The surface that the binder covered on this SMI1/KNR4 family protein from Alphaproteobacteria combined a helix bearing small and hydrophobic side chains, neighbouring strands with charged residues, and a C-terminal stretch rich in prolines and acids. The binder was a 64-residue miniprotein that faced it with a β-sheet. Every structure and outcome here came from prediction, and none was measured.

Target sequence: MELSTAFQVYSYGPPARPADIARLRQTYPAIPAGYLEVVGETTNLVLLWNRHGELRLWGPEQVMAMDQAYGVSAAIPGAMPYGDNGGGQLLVHGRGTAGLATYLVETGSLFLDEDAPFIAPSLEKLLRSGQGADVVFQSDAVPEDEINPPRFEEGQYR

Starting binder sequence: GVETFYFEVGKYRYEVRIVKVSDDVYWVVVFRKSDKGVKHDYFKANREEYLKLKRILEKIHIPQ

Computed backbone of the complex, before any changes:
């Protein structure tokens, strides 16, 4: 998949294993447009937009684990979470205020209502054209002495 | 299932959720709540890291 020039690739991983894709299809009968194309080429994709914020796209195994942990599909039938913005919000495929599309969801408020902003009609549209990137990355002023996200400094994990 | 633990440090209330994927792969999601809002992040752990973390969480867990 060719990415919009507004994105910078921060990191990426190997293509998804066929077994993981098969389990994903068994778990989610309707998969977001473009998701399978992405993970068929690379998993654990992390993108930067205008040197701010991150978009982290989950591989199939992580999608299933994070859905269990956050409880997204349990709260929103038919929905699939597939990434996050590094700032505590999820990218969720589901039927919301603009129909079947990608929405930005707070983990503390699992609803596809007016409080879950529309991002783009599909993941493909977000990645190829940059539609909704400004929604995902919700611009805030970054202090001049904090160029990188502080997550590596506030708590080591792995 | 999902294992869930709660604890507090000062003004912060923590909720930790752990999902086992396989014998050596776990996903850990941490929520930190305060009067200013909720932060969260996640990380992957192997079995050794998970067992060390779980031992700590069981000692500090505050039943809800």

Trial 1 made the replacements R17S, K39L and Y42L in the starting design, the initial running best. Binder Arg17 had hydrogen-bonded to the backbone of target Ala69, and Lys39 had no stable partner. Tyr42 had hydrogen-bonded to target Arg56, Trp58 and Asp84 while resting against Met66. The variant scored far below the running best and could not be placed reliably. Leucine cannot make tyrosine's side-chain hydrogen bonds, a plausible cost.

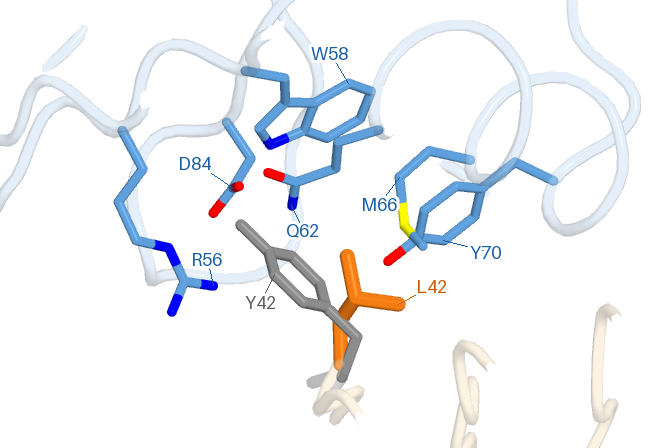
Y42L laid onto the earlier pose near target Arg56, Trp58 and Asp84, with the old side chain gray, the new one orange and target residues blue. Each close-up shows one of several predicted models, with close polar atoms joined by dashes; the description keeps to bonds found in a majority of the models.

Trial 2 combined R17I, W27L and A45R. Binder Trp27 had hydrogen-bonded to target Glu61 and covered Gln62, Ala65 and Met66; Arg17 had reached Ala69, and Ala45 was unengaged. This design underperformed in silico. In a shifted pose, Ile17 met target Ala69 and Tyr70, Arg45 grazed Gly155, and Leu27 kept only Ala65 and Met66, suggesting that the indole's breadth and hydrogen bond were missed.

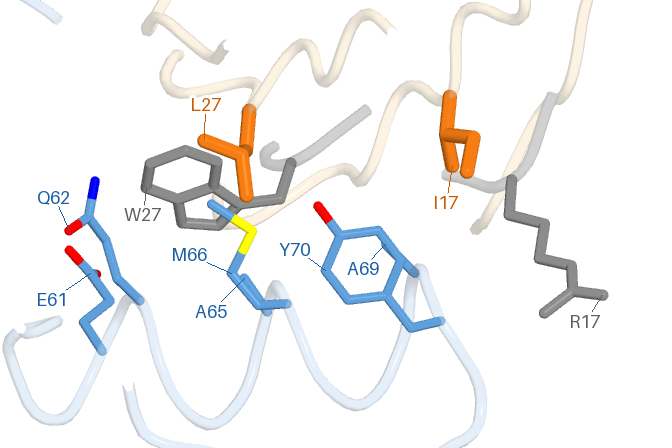
W27L and R17I beside target Glu61, Ala65, Met66, Ala69 and Tyr70.

Trial 3 introduced R17K, V19A and F31L. Besides the bond from Arg17 to target Ala69, Val19 had touched Ala65, Gln68 and Ala69, and Phe31 had touched Tyr70. The result scored below the running best. Lys17 preserved the backbone bond and Leu31 still met target Tyr70, but Ala19 reached only Ala65. Thinner hydrophobic cover of the helix may have been responsible.

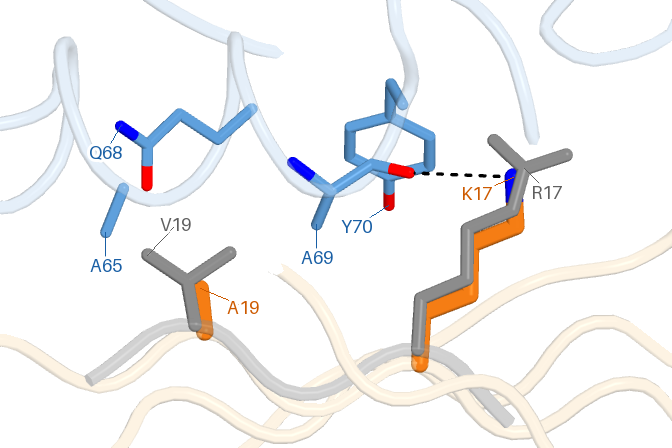
V19A and R17K beside target Ala65, Gln68, Ala69 and Tyr70.

In trial 4, W27S, H40I and K44D replaced the helix-covering tryptophan, a histidine hydrogen-bonded to target Tyr70 and the Gly88 backbone, and a lysine without lasting contacts. The design underperformed heavily, and its placement was uncertain. Serine offers little packing surface and isoleucine no polar group, so both parts of the site probably suffered.

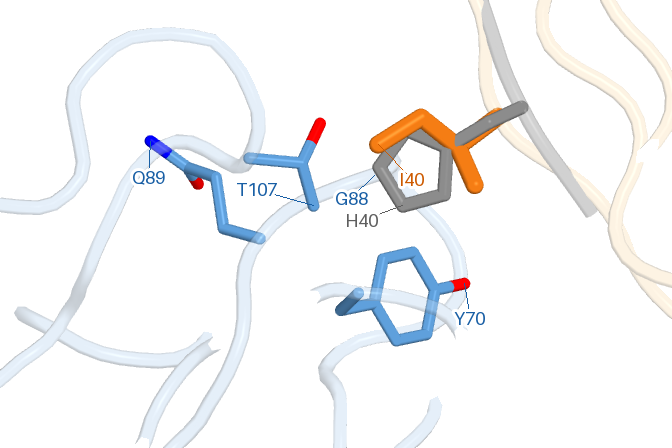
H40I laid onto the earlier pose near target Tyr70, Gly88 and Thr107.

Trial 5 paired H40R with E49D. Binder His40 had sat among target Tyr70, Gly88 and Thr107, whereas Glu49, in the binder's helix, had no partner. The pair scored far below the running best. The pose moved, and Arg40 formed a salt bridge with target Glu106 and a hydrogen bond with Thr107 but left Tyr70. Arginine may have been too long for the original seat; a new salt bridge did not guarantee a better design.

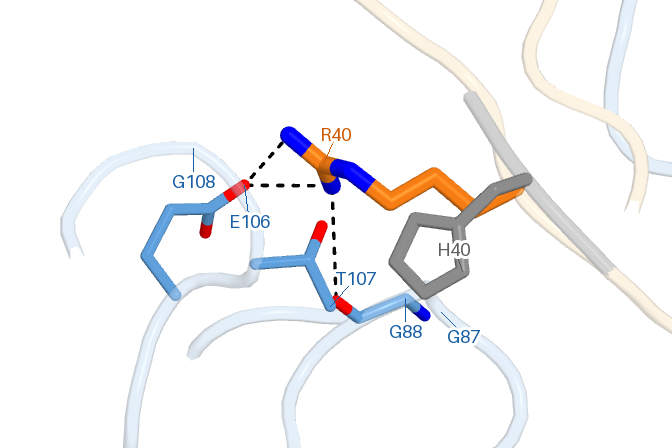
H40R, with the old binder laid onto the new pose, near target Gly88, Glu106 and Thr107.

Trial 6 brought R17N, K39M and E49R. Of the old residues, only Arg17 had held the target steadily, at the Ala69 backbone. The variant underperformed by a wide margin and yielded no dependable pose. Asparagine may have lacked both the reach for that bond and a hydrophobic surface to offer instead, although the contacts hardly explained so large a fall.

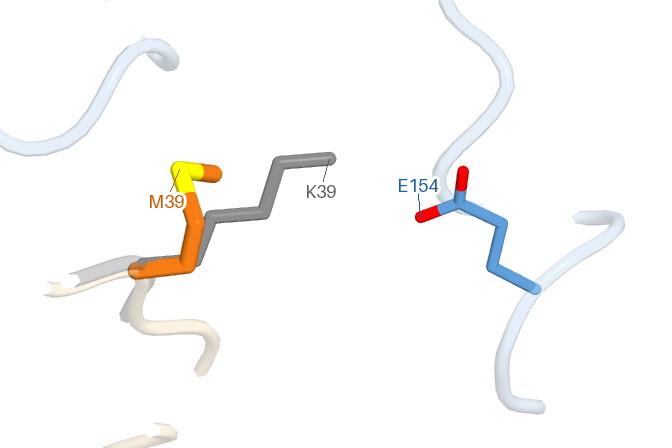
K39M laid onto the earlier pose near target Glu154.

Trial 7 comprised V19F, F43L and K44D. Binder Val19 had lain against target Ala65, Gln68 and Ala69, while Phe43 and Lys44 lacked regular partners. This design scored far below the running best, with its position unresolved. A phenyl ring was perhaps too bulky where sheet and helix came close.

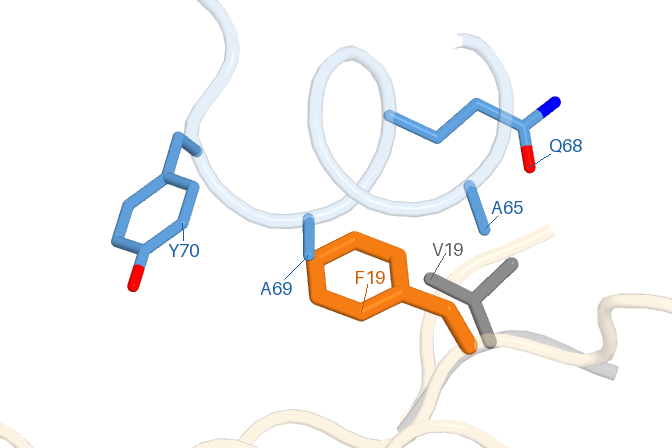
V19F laid onto the earlier pose near target Ala65, Gln68 and Ala69.

In trial 8, W27F and I56F altered the tryptophan bonded to target Glu61 and an unengaged isoleucine in the binder's helix. The variant underperformed in silico. The binder shifted, Phe56 found target Tyr157, and Phe27 retained Gln62, Ala65 and Met66 but lost Glu61. Phenylalanine lacks the indole NH, so aromatic packing alone may have been insufficient.

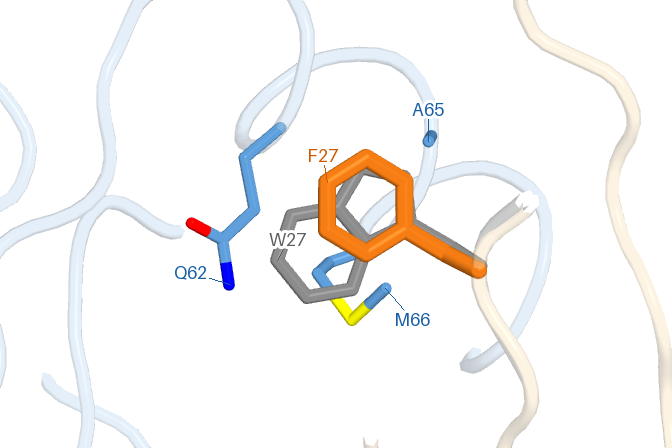
W27F, with the old binder laid onto the new pose, near target Gln62, Ala65 and Met66.

Trial 9 joined R17V to V29A. Binder Arg17 had bonded to target Ala69, and Val29 had nestled against Met66, Ala69 and Tyr70. The design scored about level with the running best, which was retained. In the shifted pose, Val17 leaned on target Ala69 and Ala29 kept only Tyr70. Gains elsewhere, including a salt bridge from binder Lys11 to target Asp145, possibly offset the losses.

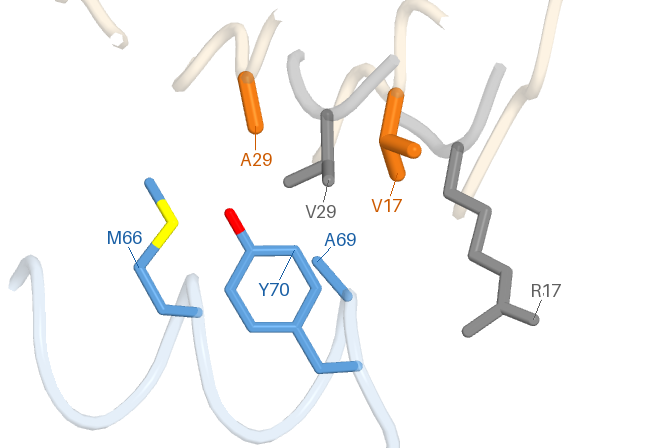
V29A and R17V beside target Met66, Ala69 and Tyr70.

Trial 10 made F43L and A45G in the binder's fourth strand, at positions without sustained target contact. It scored below the running best. Neither new residue engaged the target, although binder Tyr42 lost its packing against target Trp58 and binder Lys44 gained a salt bridge to Glu61. Glycine favors strands poorly and may have loosened the sheet.

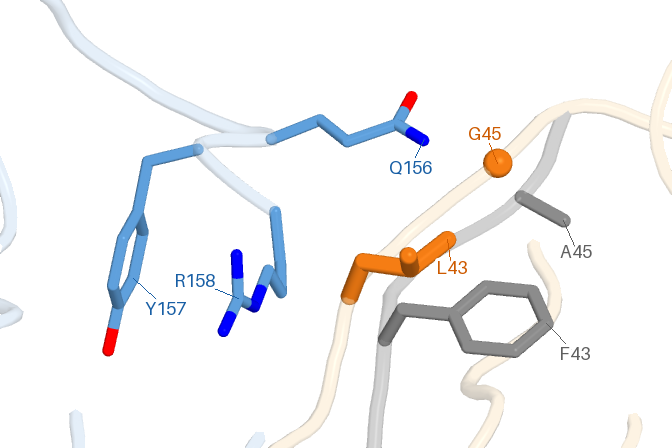
F43L and A45G with target Gln156, Tyr157 and Arg158.

Trial 11 applied V19W and W27M to residues that had together covered the target helix from Glu61 to Ala69. The variant underperformed severely, and no trustworthy complex emerged. Moving the large ring plausibly crowded position 19 while leaving position 27 underfilled.

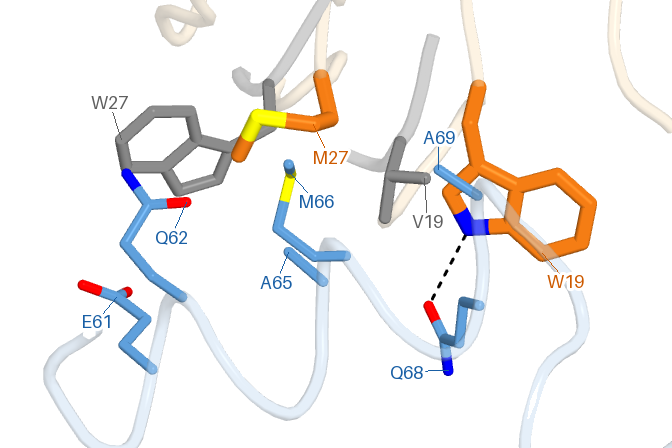
W27M and V19W beside target Glu61, Ala65, Met66 and Ala69.

In trial 12, R17P and V29Y replaced the arginine bonded to target Ala69 and the valine beside Met66, Ala69 and Tyr70. The design scored far below the running best and had no convincing placement. Proline lacks the backbone NH used in strand pairing, and tyrosine might have overfilled valine's space; either could have contributed.

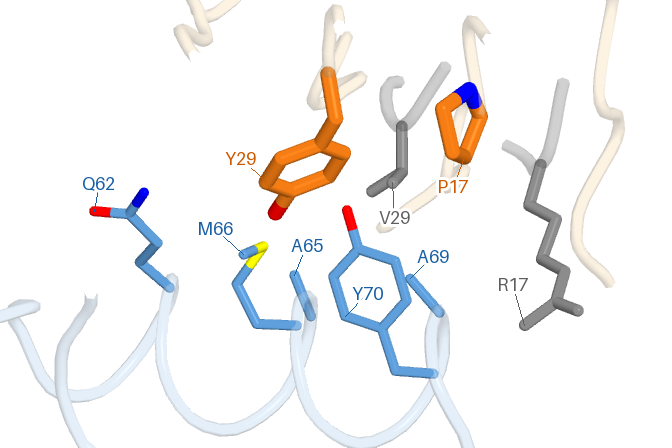
V29Y and R17P beside target Met66, Ala69 and Tyr70.

Trial 13 combined H40R, D41Y and E49L. Binder His40 had bonded to target Tyr70 and Gly88, Asp41 had formed a salt bridge with Arg56, and Glu49 had been free. The variant underperformed greatly, leaving the pose in doubt. Removing an acid while adding a positive charge probably suited the surroundings of target Arg56 poorly.

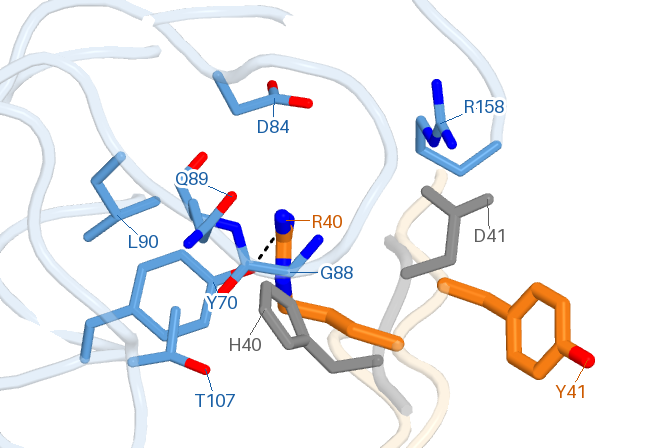
H40R and D41Y with target Tyr70, Asp84, Gly88 and Thr107.

Trial 14 made V9K and Y42E, still in the starting design. Val9 had no persistent contact, whereas Tyr42 had bonded to target Arg56, Trp58 and Asp84. The pair outperformed the running best in silico and was carried forward. In a shifted pose, Glu42 formed a salt bridge with target Arg56, hydrogen-bonded to Tyr70 and touched Met66, though it lay near the like-charged Asp84. Binder His40 gained a backbone hydrogen bond to Arg56, and Lys9 found no steady partner. The charge pairing may have helped, but neither replacement was tested alone.

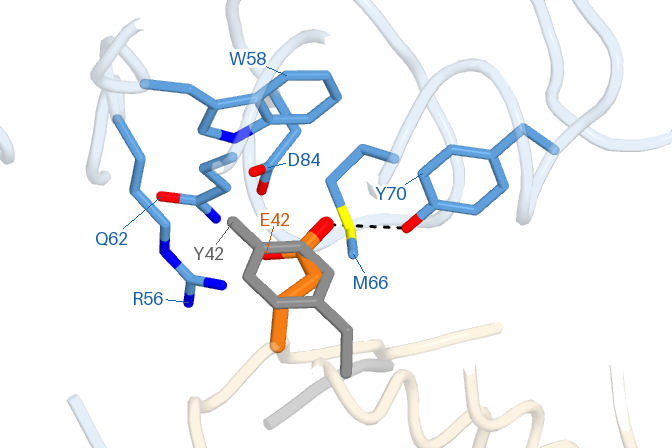
Y42E among target Arg56, Trp58, Met66, Tyr70 and Asp84.

Trial 15 added W27D, V38S and D41W. Binder Trp27 had covered the target helix, Val38 had skimmed the loop from Gly86 to Gly88, and Asp41 had paired with Arg56. This design scored far below the new running best and could not be positioned with confidence. Likely costs were a charge placed against target Met66 and the removal of a salt bridge.

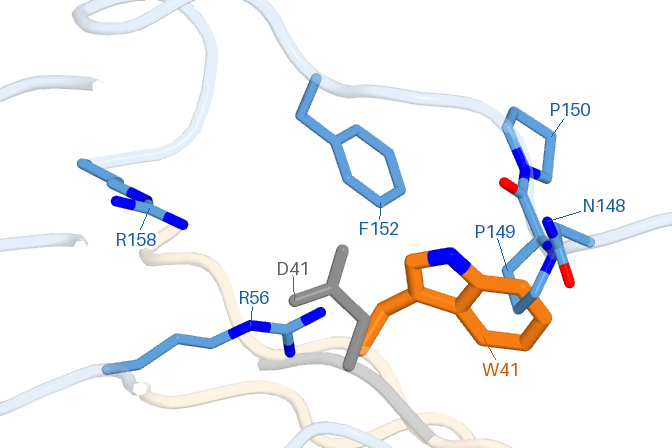
D41W laid onto the earlier pose near target Arg56, Pro150 and Phe152.

Trial 16 introduced F31M and K36Y. Binder Phe31 had rested on target Tyr70 and Thr107, and the loop residue Lys36 on Glu146. The variant scored above the running best and succeeded it. Both new side chains only brushed those same partners. Binder Val38 settled against target Gly88, but His40 lost its hydrogen bond to Tyr70 and Glu42 its salt bridge to Arg56. The contacts did not explain the improvement.

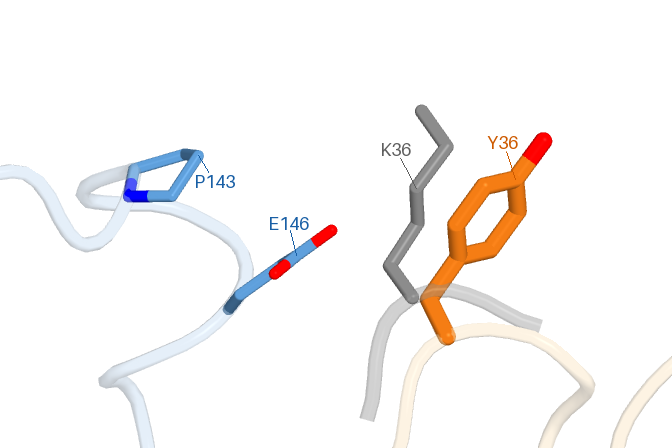
K36Y beside target Pro143 and Glu146.

Trial 17 brought K33Y, H40S and E42Y. Binder Lys33 had been unengaged, His40 had by then bonded to target Arg56, Asp84, Gly86 and Gly88, and Glu42 had contacted Met66 and Tyr70 close to Asp84. The design outperformed the running best in silico and was kept. Ser40 hydrogen-bonded to target Tyr70, Tyr42 recovered its bonds to Arg56, Trp58 and Asp84, and Tyr33 had no regular partner. Binder Lys11 and Tyr12 also engaged target Glu146. Relief of charge repulsion and a compact polar neighbour for the returning tyrosine may have acted together.

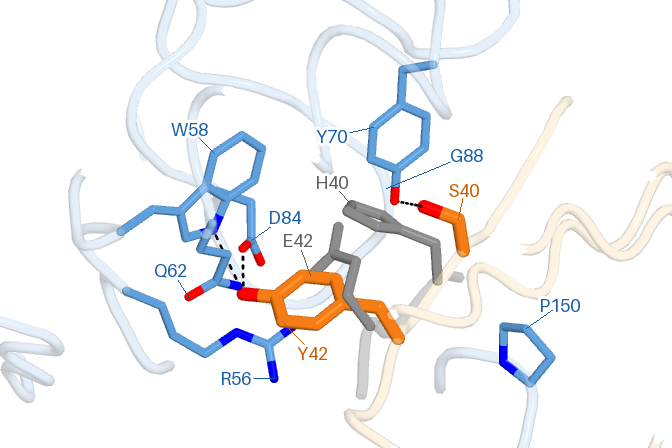
H40S and E42Y among target Arg56, Trp58, Tyr70 and Asp84.

That design was the overall best, scoring far above the start with a confidently predicted interface. It carried V9K, F31M, K33Y, K36Y and H40S, with tyrosine restored at position 42.

Final binder sequence: GVETFYFEKGKYRYEVRIVKVSDDVYWVVVMRYSDYGVKSDYFKANREEYLKLKRILEKIHIPQ

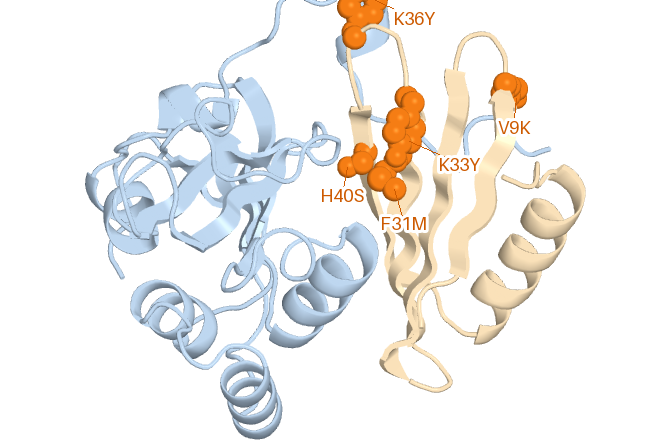
The final complex, with the target pale blue, the binder pale orange and side chains differing from the start as orange spheres.

The predictions favored a closely fitted hydrophobic face against the target helix from Glu61 to Tyr70. On the binder, this meant compact valines at 19 and 29, a nonpolar side chain at 31, and tryptophan at 27 for both breadth and a hydrogen bond. Arg17 added bonds to the target backbone, although valine was tolerated there alongside V29A. On the fourth strand, the favored pattern was a small hydrogen-bonding residue at 40, an acid at 41 facing target Arg56, and tyrosine at 42, where glutamate had also served.

In the final model, binder Lys11, Tyr12, Arg32 and Ser34 supplied positive charge or hydrogen bonds to target Glu146, while Val30 covered target Pro150, and Leu53 and Leu57 covered Phe152. Since replacements always came in groups, the cautions remained inferences: the predictions disfavored large rings at binder positions 19, 29 and 41, loss of Trp27, arginine or isoleucine at 40, leucine at 42, and proline or glycine introduced into the strands.